Side-chain changes in a minibinder against a Caudoviricetes capsid protein

Target, a capsid protein (possibly a single domain) from an unclassified Caudoviricetes: MGVTSSAITNVARKNMAYALINQNESSYDYVCMGVGNGSAPAQVTDTSLAGNESKYANVSGVYEDDYKATWVHTWYYDDLPSHTFREAGIFKNESELEMLARMVFDPITLNESDYLEITMRVRFP

Starting design, 84 residues: MKSIEVKNKEEFEKFVEKFEDEVEEAAKKIKDPEELKKLLKGKVEVSLGNTRYYNYPSPVFPEDDEGRPILIFLIIRIKKRENQ

A model of the two together, with the target as the first chain:
């Protein structure tokens, strides 16, 4: 069993519609990944991770052929407030934390000798 | 969950790409959101030595279900420290 819920948020959809009429491309860069221990189901109304132990990082997204956006980040055991993860999300930046998407999954527990690499990818079929 | 072990990094990456392409093709054909969610849920764990990928696609559907879903993929890799 893996991902149990996911959402592209209403706030991100609103901001993307704004981009079409305001032509301000910098307002819509999503360059932050977050991980956390919350297990609440993902909903389009989400604005934050659900857990109370989370960590965020700046991440440069990459455009790949065929309308794909990919974010990759590596999380080190010693830098994390919790070592059991149940959720991940993509955010605008660490200062604003405006959420693009949230995914909830079955818990992953990280051993001290390991570190965690998370890849999130969005595709527009 | 289907567990697959591959021989090297190149084969690993090719498998991930092929899997995601197959998911995208399914998303183009399947109109019922619940049928697509069931098909995609928890499909693949891929390993390369001590590294595990958990590739668990999740679709995000348009409200009126008349367009193609936006697909979100989550790949989790647990890695060993190289400098320990």
């Amino acid at each position: 069993m893996g991902v149990t819920s996911s959402a592209i948020t209403n706030v991100a959809r609103k901001n993307m519609a704004y981009a079409l009429i305001n032509q301000n491309e910098s307002s819509y860069d999503y360059v932050c990944m977050g991980v956390g221990n919350g297990s609440a189901p993902a909903q389009v109304t989400d604005t934050s991770l659900a857990g109370n132990e989370s960590k965020y990082a700046n991440v440069s997204g990459v455009y790949e052929d065929d309308y794909k956006a990919t974010w990759v980040h590596t999380w080190y055991y010693d830098d994390l407030p919790s070592h059991t993860f149940r959720e991940a999300g993509i955010f605008k930046n660490e200062s604003e934390l405006e959420m693009l998407a949230r995914m909830v999954f079955d818990p992953i527990t990280l051993n001290e000798s390991d570190y965690l690499e998370i890849t999130m990818r969005v595709r527009f079929p | 969950m289907k567990s697959i072990e591959v021989k090297n990094k190149e084969e690993f990456e090719k498998f991930v790409e092929k899997f995601e392409d197959e998911v995208e093709e399914a998303a183009k054909k399947i109109k019922d959101p619940e049928e697509l969610k069931k098909l995609l849920k928890g499909k693949v764990e891929v390993s390369l030595g001590n590294t595990r990928y958990y590739n668990y696609p999740s679709p995000v559907f348009p409200e009126d279900d008349e367009g193609r879903p936006i697909l979100i993929f989550l790949i989790i890799r647990i890695k060993k420290r190289e400098n320990q």

The site centred on the target strand from Y115 to R123, which paired with binder strand 4 through backbone hydrogen bonds. Binder strands 3 and 4 covered target V3, I8, M103 and F105, while helix 1 lay near target R121, R123 and P125. All structures and outcomes came from computational prediction, and none was measured. Every change below was made in the binder, on the running best.

Mutant 1. When F12Y/K43Y/L71M/R77M was introduced, the predicted verdict for binding was improvement. Loop residue Y43 gained a contact with target M1, while Y12 in helix 1 stayed off the interface. In strand 4, M71 kept its backbone bond to target R123 but lost P125, and M77 gave up a salt bridge to target E117 while packing against both E117 and Y115. No single change could be credited, and all four were carried forward.

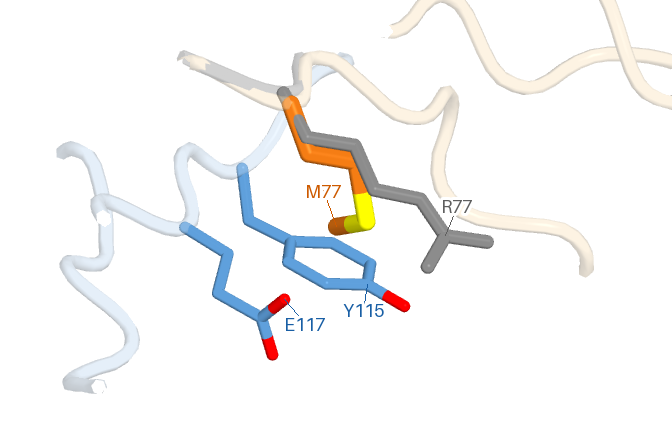
R77M beside target Y115 and E117, with the old side chain gray, the new one orange and target residues blue. Here and below, any dashes link polar atoms that lie close in one sampled model; only those that persist from model to model count as bonds in the text.

Mutant 2. E20Y was evaluated for its effect on binding, and the computed call was strongly unfavorable. In helix 1, E20 had packed against target R121 and formed a salt bridge with it. The tyrosine mutant could not be placed reliably, perhaps because a bulky neutral ring could not replace that charge pair.

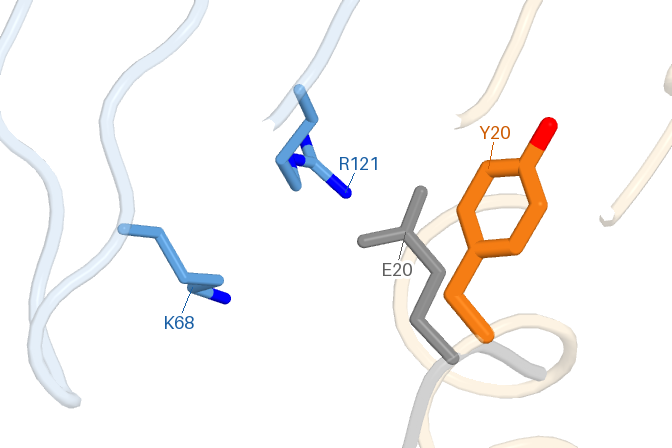
E20Y with target K68 and R121.

Mutant 3. L74Y looked, in the model, like a far worse binder than the running best. L74 in strand 4 had nestled among target V3, M103 and F105. No dependable binding mode emerged with tyrosine, which was probably too large and polar for this hydrophobic patch.

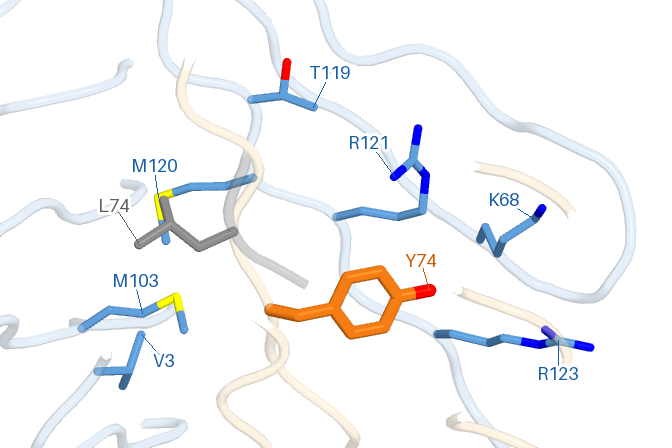
L74Y laid onto the earlier design's pose, with target residues including V3, M103 and M120.

Mutant 4. The predicted grip of E63P on the target tightened. This loop glutamate had made no lasting contact, whereas proline rested against target R13, and binder S58 gained packing with target V3. Proline may also have stiffened the loop in a useful shape. The mutant became the running best.

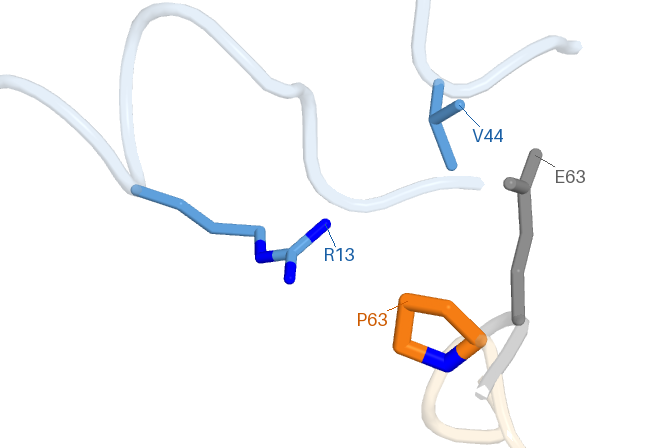
E63P with target R13 and V44.

Mutant 5. With L74F, the modelled verdict was severe impairment. Phenylalanine still touched target V3 and M103 but exchanged F105 for M120, and binder S58 and V60 lost packing with target V3, S6 and A7. Since even a nonpolar ring fared badly, the patch seemed to select for shape as well as hydrophobicity.

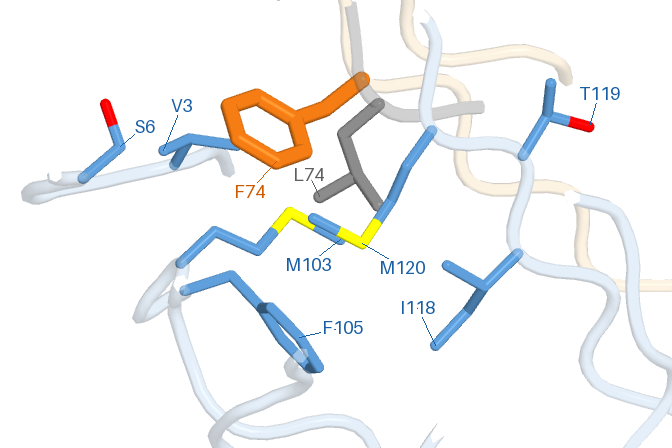
L74F with target residues including V3, M103, F105 and M120.

Mutant 6. The predicted effect of I72V on binding was unfavorable. Isoleucine in strand 4 had spanned target I8 and M103, but valine, one carbon smaller, reached only M103. The nonpolar surface was presumably left less well filled.

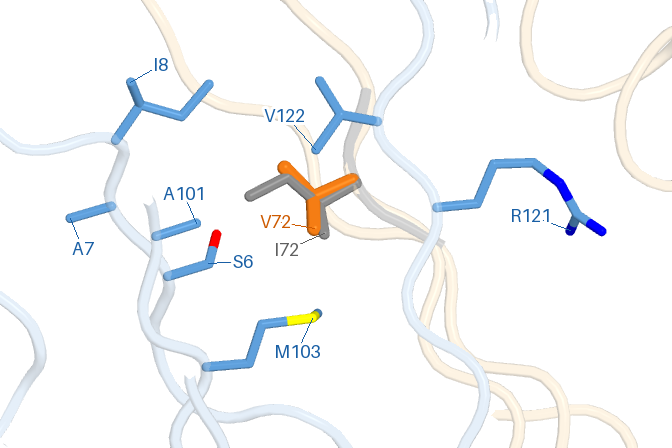
I72V with target residues including I8, M103 and V122.

Mutant 7. K41I was predicted to be a worse binder than the running best. K41 in helix 2 had only grazed target M1, and isoleucine made no persistent contact. So small a difference did not clearly explain the result.

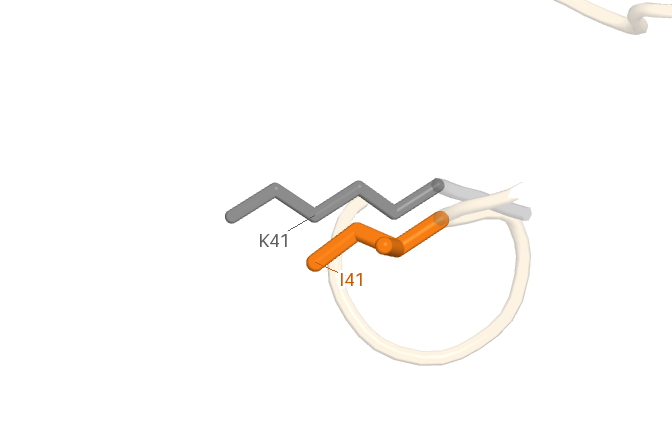
K41I, with no target residue close enough to be drawn.

Mutant 8. The computed grip of I75E loosened. Glutamate kept this strand 4 position's backbone bond and packing with target T119, and even added a salt bridge to target R121. The new charge pair may not have offset the loss of isoleucine, which favors strand geometry more strongly.

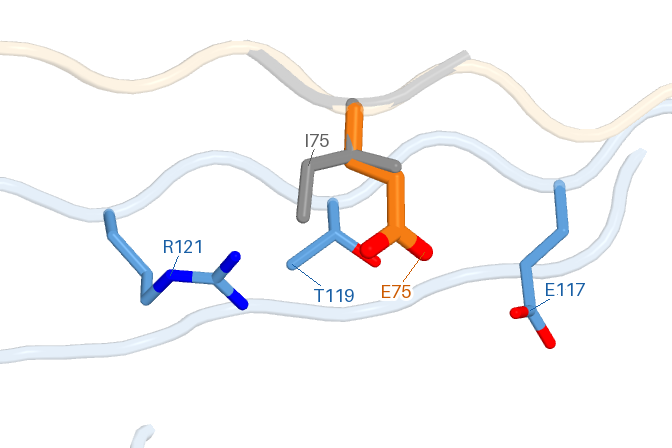
I75E with target E117, T119 and R121.

Mutant 9. On introducing P63Y, the predicted verdict was a large impairment. The loop lost its contact with target R13, and binder S58 no longer packed against target V3, undoing both gains of mutant 4. Neither glutamate nor tyrosine had engaged the target here, suggesting that proline's backbone constraint mattered.

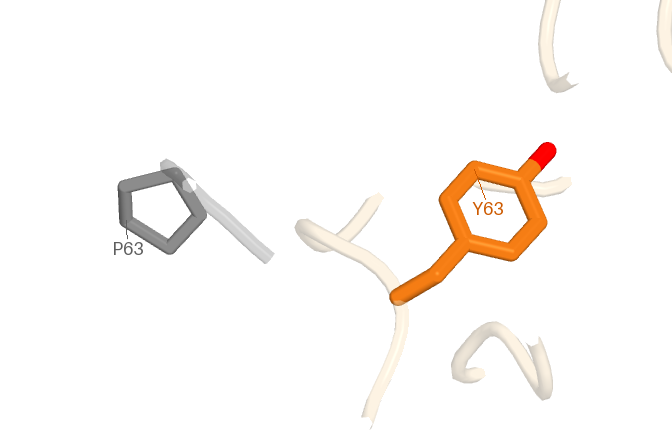
P63Y, with the old binder laid onto the new pose and no target residue close enough to be drawn.

Mutant 10. For E20D, the computed call on binding was strongly unfavorable. Aspartate kept the salt bridge to target R121 but no longer packed against it. Contacts around target R123 rearranged, costing binder D21 its salt bridge, and binder I70 lost target I8. Taken with E20Y, this suggested a need for glutamate's reach as well as its charge.

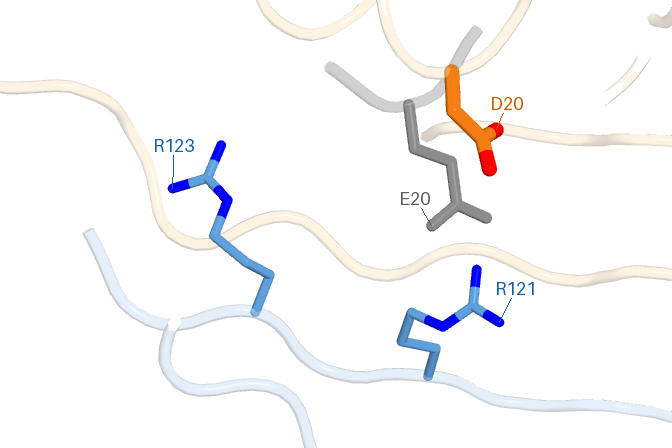
E20D with target R121 and R123.

Mutant 11. P69Q looked like a much weaker binder in the prediction. Both residues, in the loop before strand 4, made only glancing target contact. However, binder V60, I70 and F73 lost packing with target S6, I8 and R121, respectively, despite new contacts from binder F61. The proline may have held the start of the strand in position.

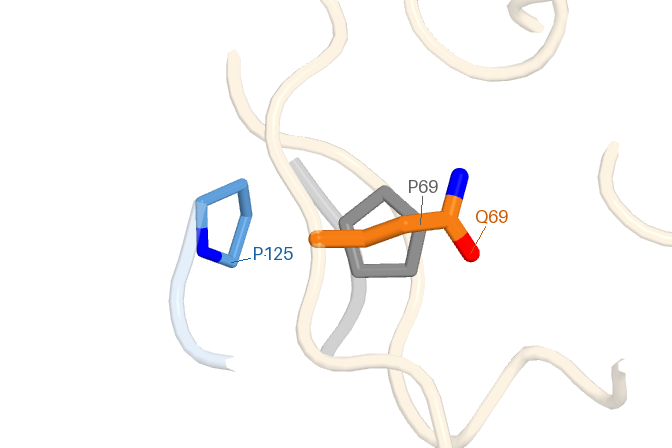
P69Q with target P125.

Mutant 12. The modelled grip of M77I loosened greatly. Isoleucine retained the backbone bond and packing with target E117 but lost Y115, and binder I70 lost target I8. Methionine's longer, unbranched chain appeared better able to lie across both neighbours on the target strand.

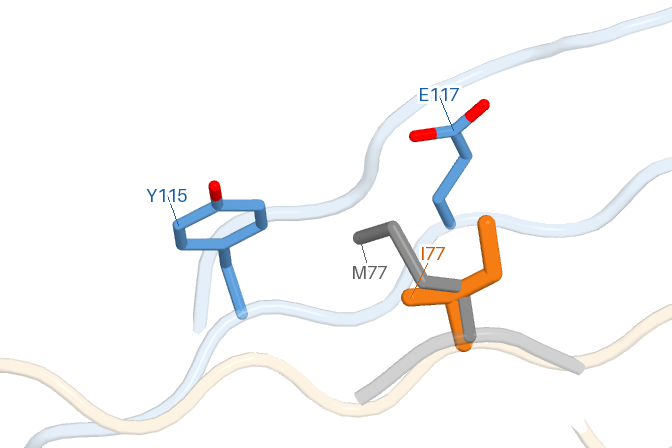
M77I with target Y115 and E117.

Mutant 13. When Y56H/P69F/I70M/I75H was introduced, the predicted verdict was severe impairment. H56 in strand 3 and H75 in strand 4 kept their predecessors' contacts, F69 still only brushed target P125, and M70 added target V122. Binder F73 lost packing with target R121. The cause could not be isolated, although replacing P69 had already been costly alone.

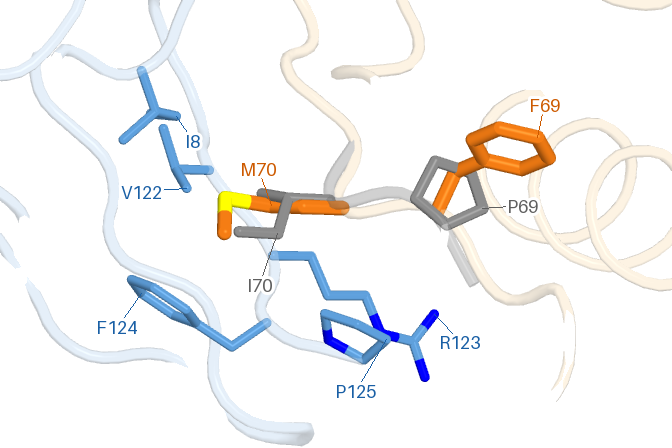
I70M and P69F with target residues including I8, V122, F124 and P125.

Mutant 14. R68I was assessed for binding, and the predicted call was neutral. Either side chain at this loop position packed against target P125, so the charge seemed dispensable. Binder S58 and V60 lost contacts with target V3 and A7 at no evident cost. The running best kept R68.

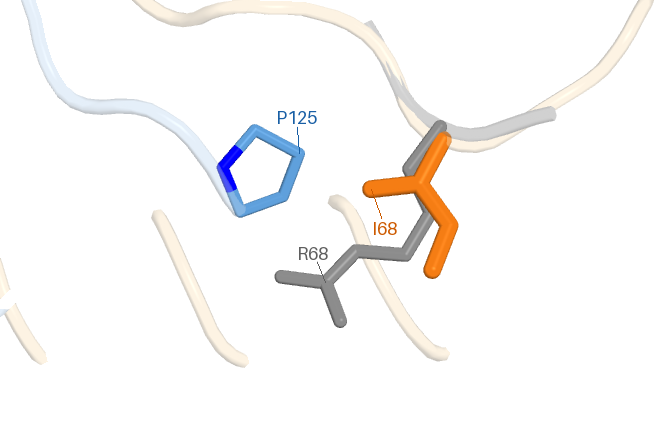
R68I with target P125.

Mutant 15. L74K was modelled as a far worse binder than the running best. The pose shifted, and lysine left target V3, M103 and F105 for T119, close to the like charge of R121. Avoiding burial of a charge in the hydrophobic patch plausibly drove the move.

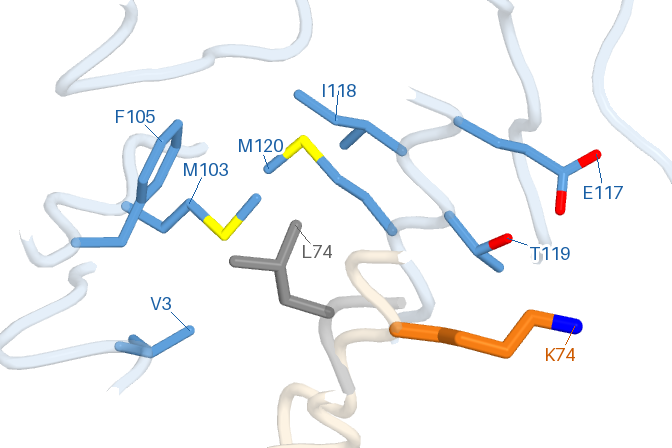
L74K with target residues including V3, M103, F105 and T119.

Mutant 16. The predicted grip of Y56L tightened. In strand 3, tyrosine had covered target G2 and V3, whereas leucine touched only V3. Binder I76 gained target I118, while L74 lost target V3. The smaller side chain may have let the sheet settle more comfortably, and this mutant became the running best.

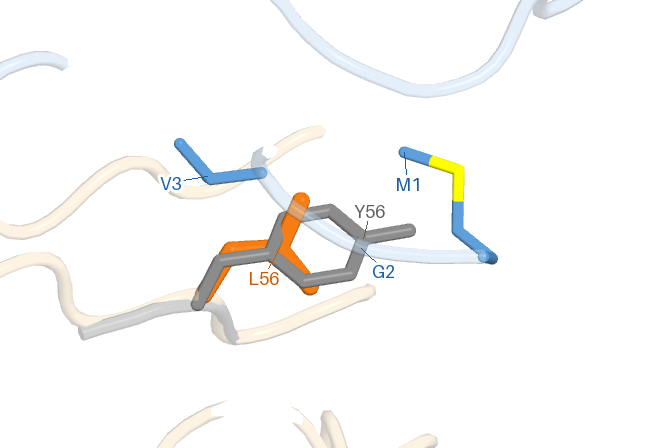
Y56L with target M1, G2 and V3.

Mutant 17. With S58F/P69V/F73D/I76E, the computed verdict was a large impairment, and no trustworthy pose was found. S58 had hydrogen-bonded to target S6, P69 had preceded strand 4, F73 had lain against target R121 and R123, and I76 had packed with target F105, I108 and I118. A charge facing that last, nonpolar group was a plausible liability, but no one change could be blamed.

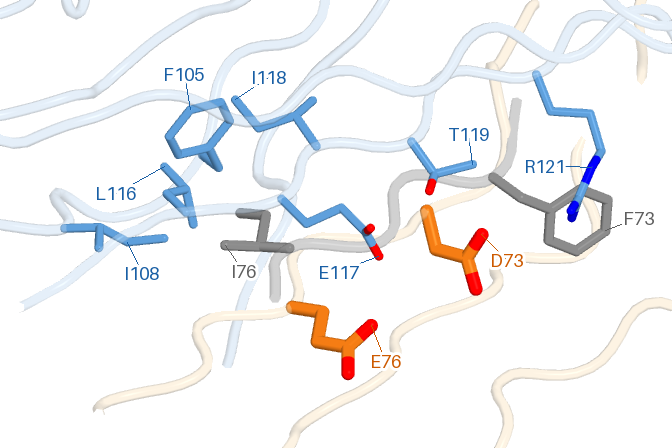
I76E and F73D with target residues including F105, I108, I118 and R121.

Mutant 18. The predicted effect of P69K was strongly unfavorable. Lysine, like proline, scarcely touched target P125. Binder V60, F73 and I76 lost packing with target S6, R121 and I118, respectively, although contacts with target M1 were gained. As with P69Q, the damage appeared indirect, pointing to a role for proline in loop shape.

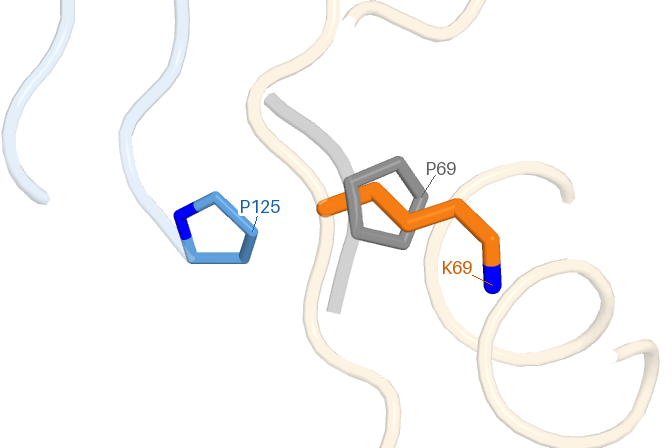
P69K with target P125.

Mutant 19. I78V looked like neither a better nor a worse binder in the model. Both side chains, late in strand 4, packed against target D114, though binder I76 lost target I118. The extra carbon seemed to matter less here than at position 72. I78 was retained.

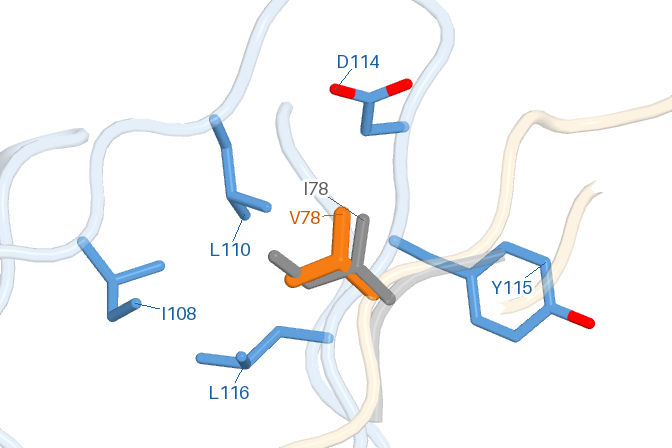
I78V with target residues including I108, L110 and D114.

The best design overall was mutant 16, which carried F12Y/K43Y/Y56L/E63P/L71M/R77M and was predicted to bind far better than the start, with a confidently modelled interface.

Final design: MKSIEVKNKEEYEKFVEKFEDEVEEAAKKIKDPEELKKLLKGYVEVSLGNTRYYNLPSPVFPPDDEGRPIMIFLIIMIKKRENQ

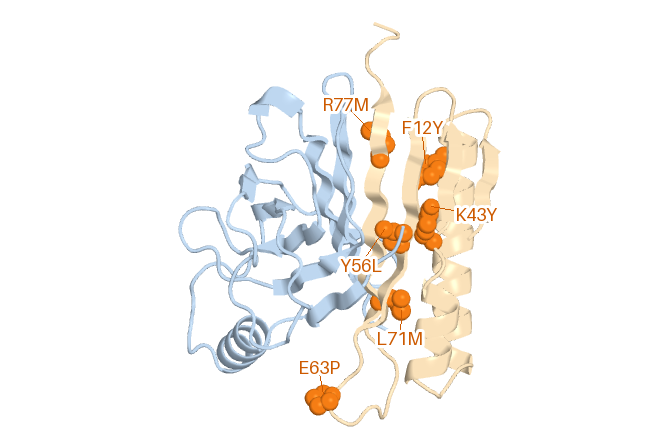
The final complex, with the target pale blue, the binder pale orange and side chains that differ from the start as orange spheres.

The predictions favored a binder strand paired along target Y115 to R123, with closely fitted aliphatic side chains facing the hydrophobic surface. Binder position 74 called for leucine against target M103 and F105, and position 72 for isoleucine over valine, while I70 and I76 extended the packing. On the strand's other face, methionine was preferred to isoleucine at 77, across target Y115 and E117, and isoleucine to glutamate at 75. Target R121 was best met by glutamate at binder position 20, and target V3 by leucine at 56.

The models also favored prolines at binder positions 63 and 69, probably for loop shape, since neither made substantial target contact in the final complex. Positions 68 and 78 each tolerated the one substitution tried. The changes to avoid were rings or a positive charge at 74, shortening the side chain at 20 or 72, replacing either proline or K41, and giving up the isoleucine at 75 for an extra salt bridge.